The target is a calcineurin-like phosphoesterase domain-containing protein from Alphaproteobacteria.

Target sequence: MIAAMTVPVEISAWKPAPFALKGETVFAVGDVHGCAVEFHALLDGIAGLAKAQGGRRRLIYLGDMINRGPDSIGVLDLWAEGEEARGVDHIDRVMGNHEIMMMLSVIGGPHAHKAETMWLSKRMGGQRLLDQMAARTGHAAARADEDLLRTALGEAVFHRLYGMRSHVSLGNTLFVHGGLDPHADPDEFLTRPWTIFTEARWAWINHGFLDWKQGFGGTLVVHGHTPPDKHKAISGMDDPHLFEGDRLGLDGGSARTGIVTAAEIQDGRYRILKAGTLFENPEPSGE

Starting minibinder sequence: SMEFKLLIDIINTFIMRDDDPDSPPDKLFISRMEKLKKKIKADPGGDFDDNLDAIFDILLAEN

Predicted starting complex, target first:
């Protein structure tokens, strides 16, 4: 299927914001949730923009690549490809709460069955991915384990799943899936391991972060996790893709809206990229 | 504690999730999660596994 060639990628005007990235260009990608067609088109758009850049170019995936949407495996295949395929100099892969739930269920331990229940719930939508992985192996697997992931997803995807990070810091900017608790020590909060279920609030936080108005000690936060109308309900912002309150939100609502969102960020400015479906460009809530 | 705050973050995520339009959250699910959130906030030193199991009971009861 050549769906990526039929999906439009819209690019906004540049907007001012006080990002200080030491001369690097960062392409940060928000939640994808199995929207492989839109993600592929977005990545092609990013590669085109990156090839026109002179300086160091970085691509950061903010997590929540999987679940809900139709083709999490296709998303992971694209996500696992290296820097040359994307026309960039470095790729960082930040872990979302959906990847945490899957990986905790797979690696075992005291909360593995609870993580599996959450991952496969109707609300998180992991059952579709589990079914697709099982179909690739010819088994009606009841549970995912490391062997299923390796066999169904392949070695490159398997290795990169274990290498996901809690965050990336560059200059004055933090890239994290959920956000920061403004009352916690950021170094302690951000370095807590995903392998211990009780520790990874950086992937889950929404309230307390999005309704916080006093900044983060000079740190600017680029994040996903909270889709547009929920972000609006918490933060009071009409458009979560505007930089405000030292935050930039990049969750486009992907599986529901058919839109995968990214930002191109440079010193002093950013712009938004949106890849939409063939038949729909959903409008954000006007409230 | 970290455990208390994580439980609240998780509940908030499920209450505020953008669902498939064909399967939106219903008022009963939201009411159960809000009631549980209130219970957890009233006892922040409560047992993490018991509270997590209560979240799962609500998730499993949905359809």

All structures and binding effects described here are computed, and none has been measured in the laboratory.

In step 1, as a result of R17A, predicted affinity increases. Arg17, in the binder's first helix, lies against target Arg123, placing two positive charges close together. Ala17 still touches Arg123 and adds a backbone hydrogen bond to it, suggesting that a small, uncharged residue fits this site better. The variant becomes the parent, the design on which further mutations are made.

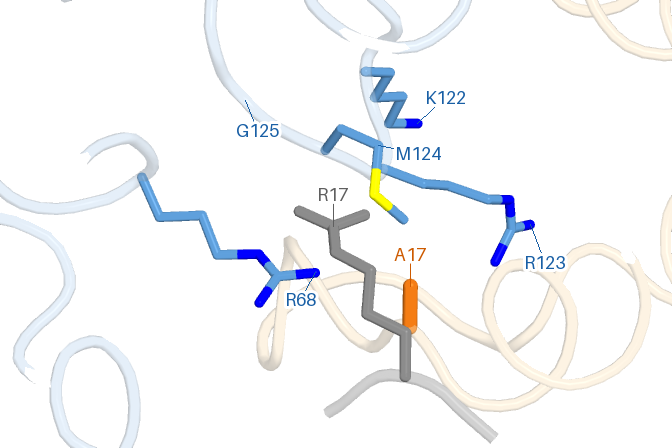
R17A near target Arg68, Arg123 and Met124, with the old side chain in gray, the new one in orange and target residues in blue. Each close-up shows one of several predicted models, with close polar atoms joined by dashes; some don't hold up in repeat predictions, and the text doesn't count them.

In step 2, if F14L is applied to the parent, binding is expected to stay flat. Binder Phe14 rests against target Met118, Arg123 and Met124, whereas leucine reaches only the first two. Nearby, binder Ile10 gains contact with Met118 and Thr13 gains hydrogen bonds, which may offset the smaller side chain. Phe14 is kept.

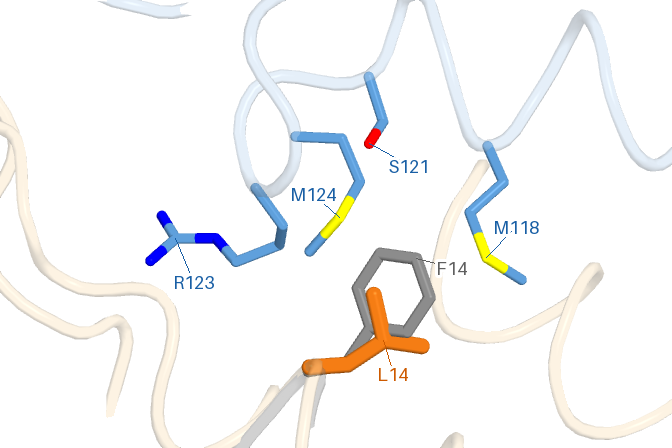
F14L with target Met118, Arg123 and Met124.

Relative to the parent, D9I+D19W in step 3 is predicted to strongly disfavor complex formation. Asp9, in the first helix, forms a salt bridge with target Arg201 and contacts Trp204 and Ile205, while binder loop residue Asp19 only grazes target Arg123. Isoleucine cannot make that salt bridge, a plausible cause, but the variant cannot be placed reliably on the target and the two effects are not separable. Both mutations are dropped.

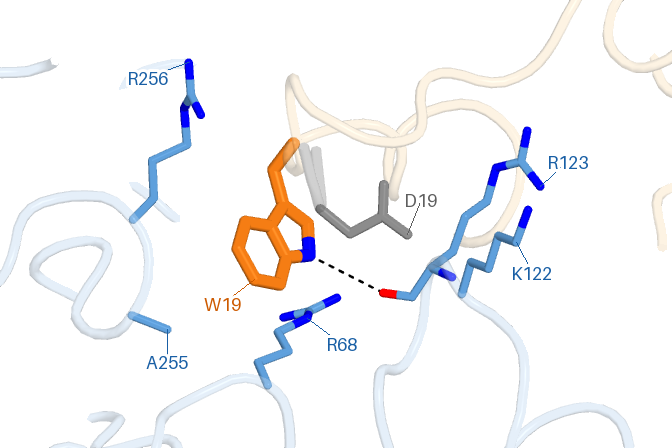
D19W with target Arg68, Arg123 and Arg256.

Following F48W in step 4, modelled affinity holds. At this position in the binder's third helix, both rings lie against target Phe197 and Thr198. The site appears to accept a larger aromatic group without rewarding it, and the parent is unchanged.

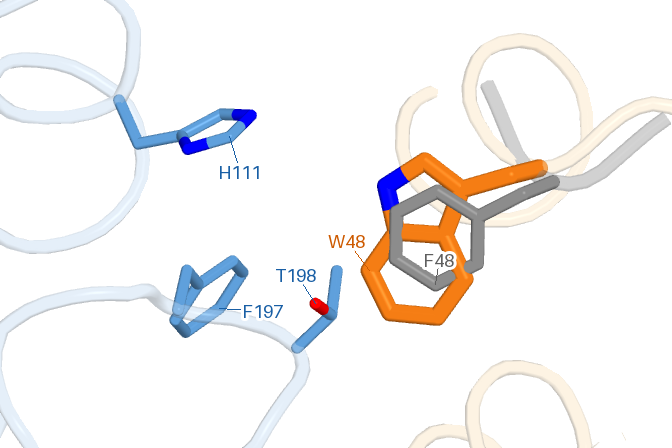
F48W with target His111, Phe197 and Thr198.

When N12Y+D18W is applied in step 5, predicted binding goes down. In the first helix, Tyr12 touches target His207 but lacks the hydrogen bond that Asn12 makes to it. In the loop, Trp18 meets target Arg256 more fully than Asp18 does. The lost polar bond may outweigh the added packing, although neither mutation is tested alone. Neither is retained.

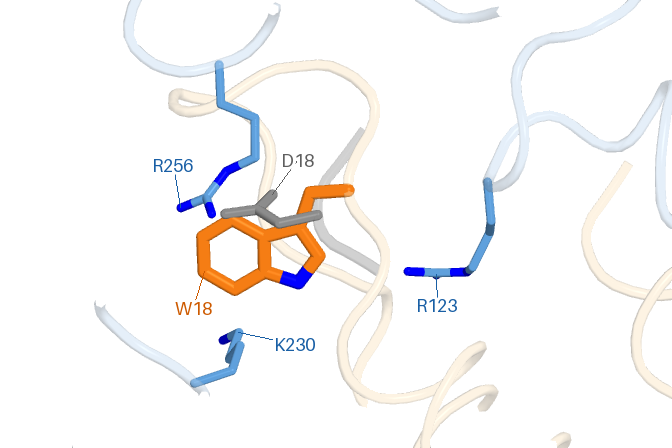
D18W with target Arg123, Lys230 and Arg256.

Compared with the parent, T13E in step 6 seems to greatly disfavor the modelled complex. Binder Thr13 sits against target Trp204 and hydrogen bonds to Asn206. Glutamate keeps the Trp204 contact and reaches target Met124, but loses the hydrogen bond. Holding a carboxylate among these nonpolar side chains probably costs it water without supplying a replacement partner. Thr13 stays.

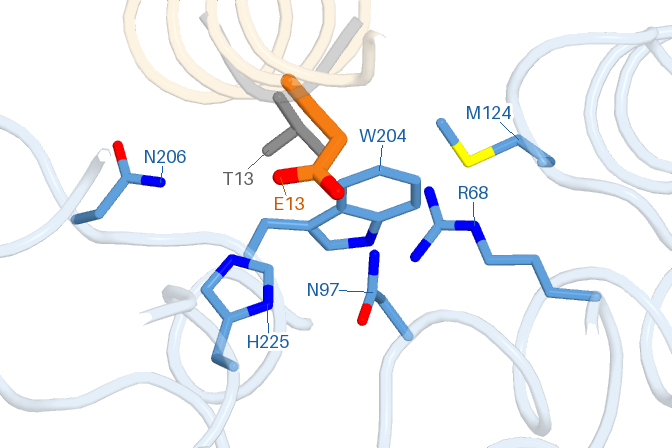
T13E with target Met124, Trp204, Asn206 and His225.

As a result of A17Q in step 7, computed affinity decreases. Binder Gln17 extends to target Arg68 and gives up alanine's packing and backbone hydrogen bond with Arg123. Hydrogen bonds gained at binder Thr13 evidently do not compensate. Since both arginine and neutral glutamine fare worse than alanine, size likely matters here, and Ala17 remains.

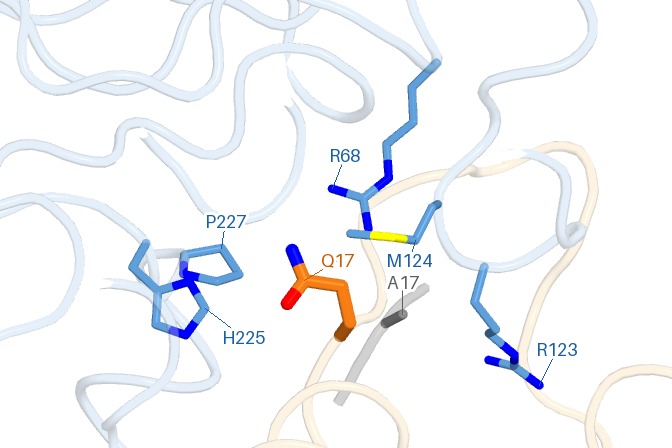
A17Q with target Arg68, Arg123 and Met124.

If M16F+D18V is introduced, as in step 8, binding is predicted to fall. Phe16, in the first helix, keeps methionine's contacts with target Asn206, Thr226 and Lys230 and adds His207 and Ile234. Binder Val18 only brushes target Arg123 and Lys230, and binder Phe56 loses touch with target Met118. These contacts do not clearly explain the decline, and the pair is discarded.

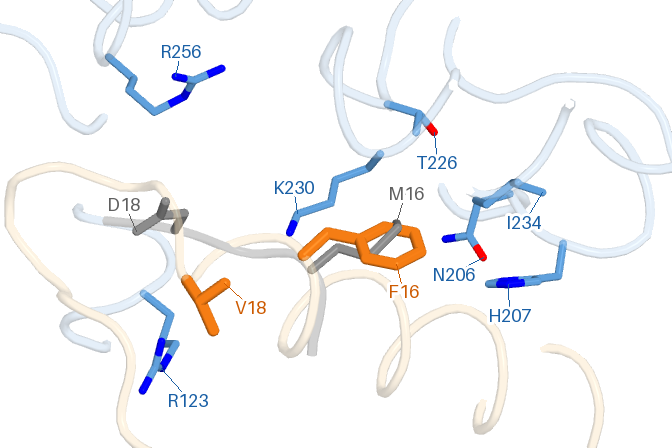
M16F+D18V with target Asn206, His207, Lys230 and Ile234.

Relative to the parent, F56L in step 9 is predicted to favor complex formation. Leu56, in the third helix, covers the same helical target residues as phenylalanine: Lys114, Thr117 and Met118. Elsewhere, binder Asp49 gains a salt bridge to Lys114, and binder Ile10 and Met2 gain contact with target Met118 and Arg192, respectively. The smaller side chain may let the surrounding interface settle more closely. F56L joins R17A in the parent.

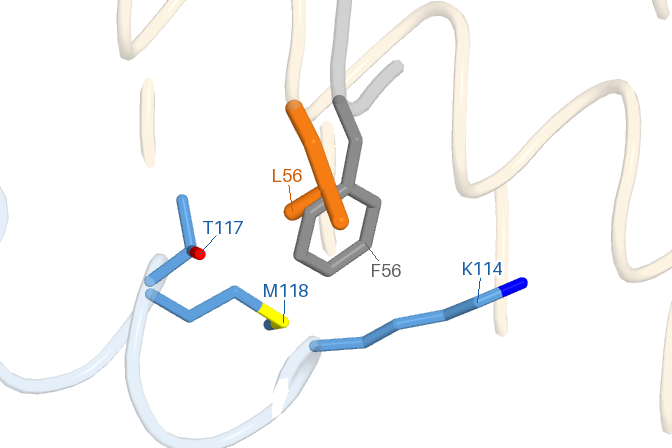
F56L with target Lys114, Thr117 and Met118.

With L60K in step 10, predicted affinity is essentially unchanged. Either side chain at this third-helix position touches target Thr117, so the aliphatic part of lysine may be enough to stand in for leucine. Leu60 is kept.

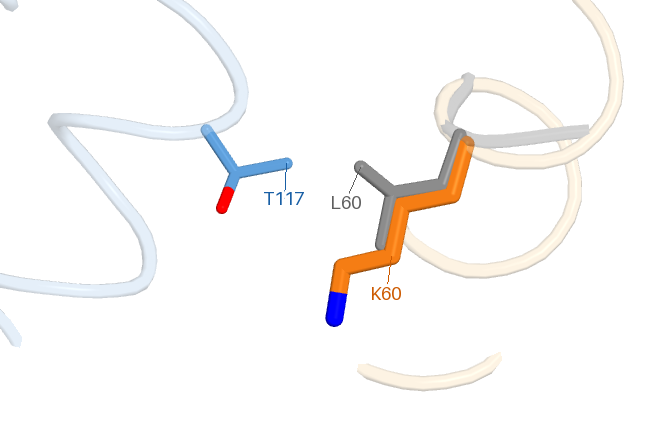
L60K with target Thr117.

When M16E+L59F is applied in step 11, modelled binding goes down. Binder Glu16 hydrogen bonds to target His207 but leaves Asn206 and Thr226, while Phe59, in the third helix, contacts target Met118 and Ser121 as leucine does. Binder Thr13 also loses its hydrogen bond to Asn206, and binder Lys5 its salt bridge to target Asp181. These losses may contribute, but cannot be assigned to either mutation. The parent stands.

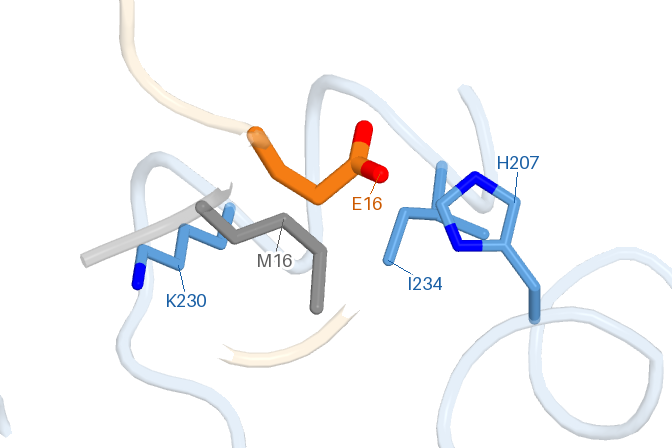
M16E with target His207, Lys230 and Ile234, with the old binder superimposed on the new pose.

Against the parent, E3L in step 12 seems to leave predicted complex formation unaffected. Glutamate and leucine both lie against target Thr198 at the start of the binder's first helix, suggesting that the charge contributes little there. Glu3 is retained.

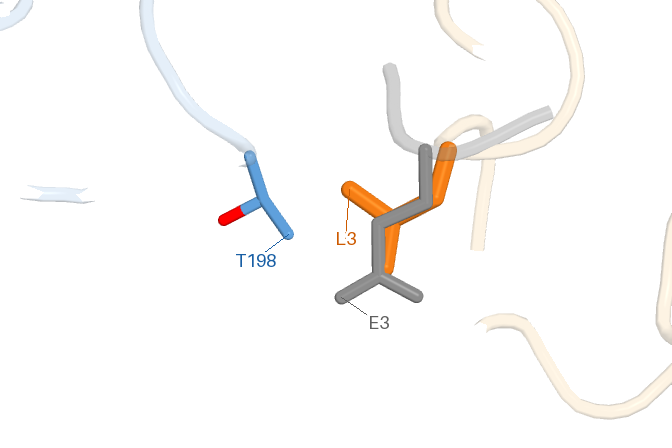
E3L with target Thr198.

As a result of D9I+F29Q in step 13, predicted affinity decreases sharply. The pair removes both the salt bridge from binder Asp9 to target Arg201 and the second-helix ring that rests on target Arg123. No dependable bound arrangement emerges. Because both variants carrying D9I behave this way, Asp9 is probably important, although it is never mutated alone. The pair is rejected.

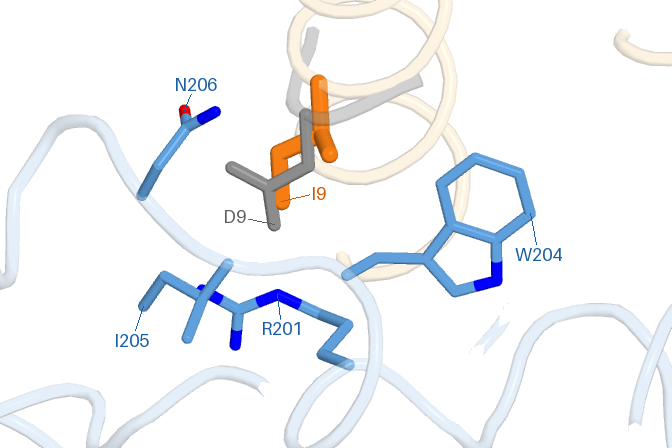
D9I with target Arg201, Trp204, Ile205 and Asn206.

If K5D is applied, as in step 14, binding is expected to stay level. Binder Lys5 pairs with target Asp181 but lies near the like charge of Arg201. Aspartate reverses this, pairing with Arg201 while approaching Asp181. Each thus has an attraction and a repulsion, which may explain the even trade. Lys5 stays.

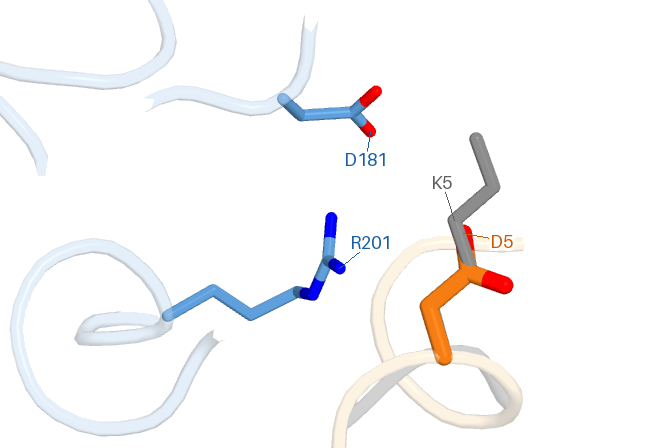
K5D with target Asp181 and Arg201.

Relative to the parent, D18T+P25Q in step 15 is computed to favor complex formation. Binder Asp18 forms a salt bridge with target Lys230 but sits near negatively charged Asp229. Thr18 avoids that repulsion and makes a backbone hydrogen bond to Lys230. Gln25, in the second helix, scarcely reaches target Arg123, like the proline it replaces. Meanwhile, binder Asp19 switches its salt bridge from target Arg68 to Arg256, and Arg123 gains a salt bridge from binder Asp26 while losing its hydrogen bond with Ala17. Better charge pairing may underlie the gain, though neither mutation can be credited alone. Both enter the parent.

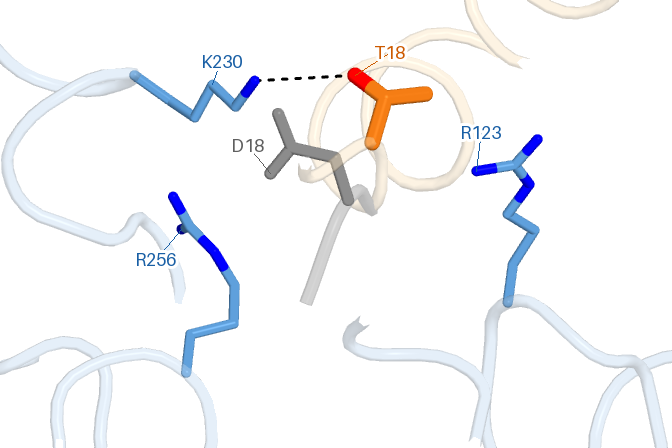
D18T with target Arg123, Lys230 and Arg256.

Following M2R in step 16, computed affinity holds. Binder Met2 lies against target Arg192, Glu199 and Arg201. Arginine exchanges that packing for a salt bridge to Glu199 and a like-charge approach to Arg192, effects that appear to cancel. Met2 is kept.

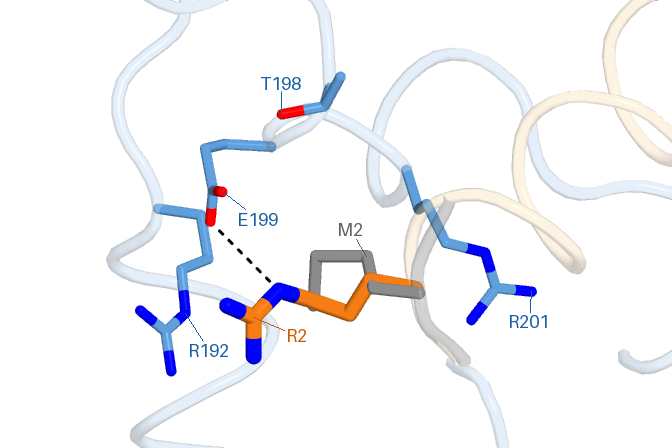
M2R with target Arg192, Glu199 and Arg201.

When F48Q+L59F is applied in step 17, predicted binding drops steeply. Binder Phe48 contacts target His111, Phe197 and Thr198, whereas Gln48 has no persistent partner on the target. Binder Phe59 keeps target Met118 but loses Ser121. Given that tryptophan is tolerated at position 48, loss of the aromatic ring is a likely cause, but L59F appears in another weakened variant and may share responsibility. Neither is carried forward.

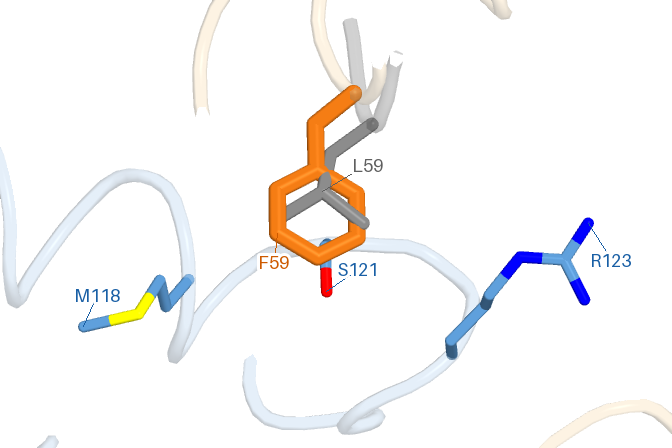
L59F with target Met118, Ser121 and Arg123.

The best design carries R17A+D18T+P25Q+F56L and is predicted to bind far better than the starting minibinder, with a confidently modelled interface.

Final sequence: SMEFKLLIDIINTFIMATDDPDSPQDKLFISRMEKLKKKIKADPGGDFDDNLDAILDILLAEN

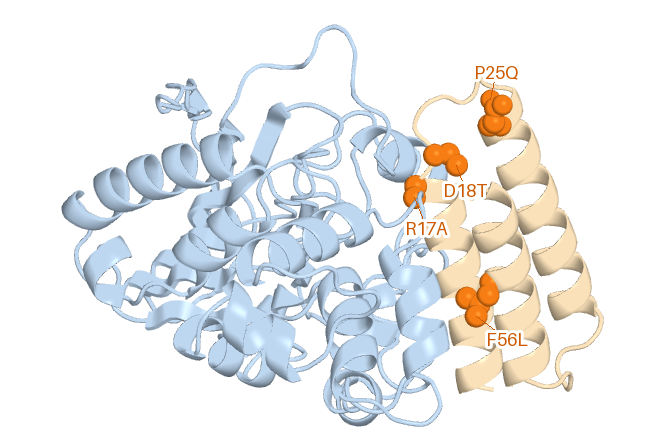
The final complex, with the target in pale blue, the binder in pale orange and the side chains of R17A+D18T+P25Q+F56L as orange spheres.

The predictions favor a binder whose first and third helices cover target Met118, Phe197 and Trp204 with nonpolar side chains, here Leu6, Ile10, Phe14, Phe48, Leu52, Leu56 and Leu59. Extra bulk brings no evident benefit: leucine is preferred to phenylalanine at 56 and suffices at 14, while either phenylalanine or tryptophan serves at 48. Beside this patch, the favored polar contacts run from binder Asp9 to target Arg201, from Thr13 to target Trp204, Asn206 and His225, and possibly from Asn12 to target His207.

Near target Arg123, the models prefer a small residue at binder position 17, along with the combination of Thr18 and Gln25. Binder positions 2, 3, 5 and 60 tolerate the charge changes tested. The predictions argue against glutamate at 13 and long side chains at 17 and, on the less direct evidence of paired mutations, against replacing Met16, removing the acid at 9 or putting a polar residue in place of the ring at 48.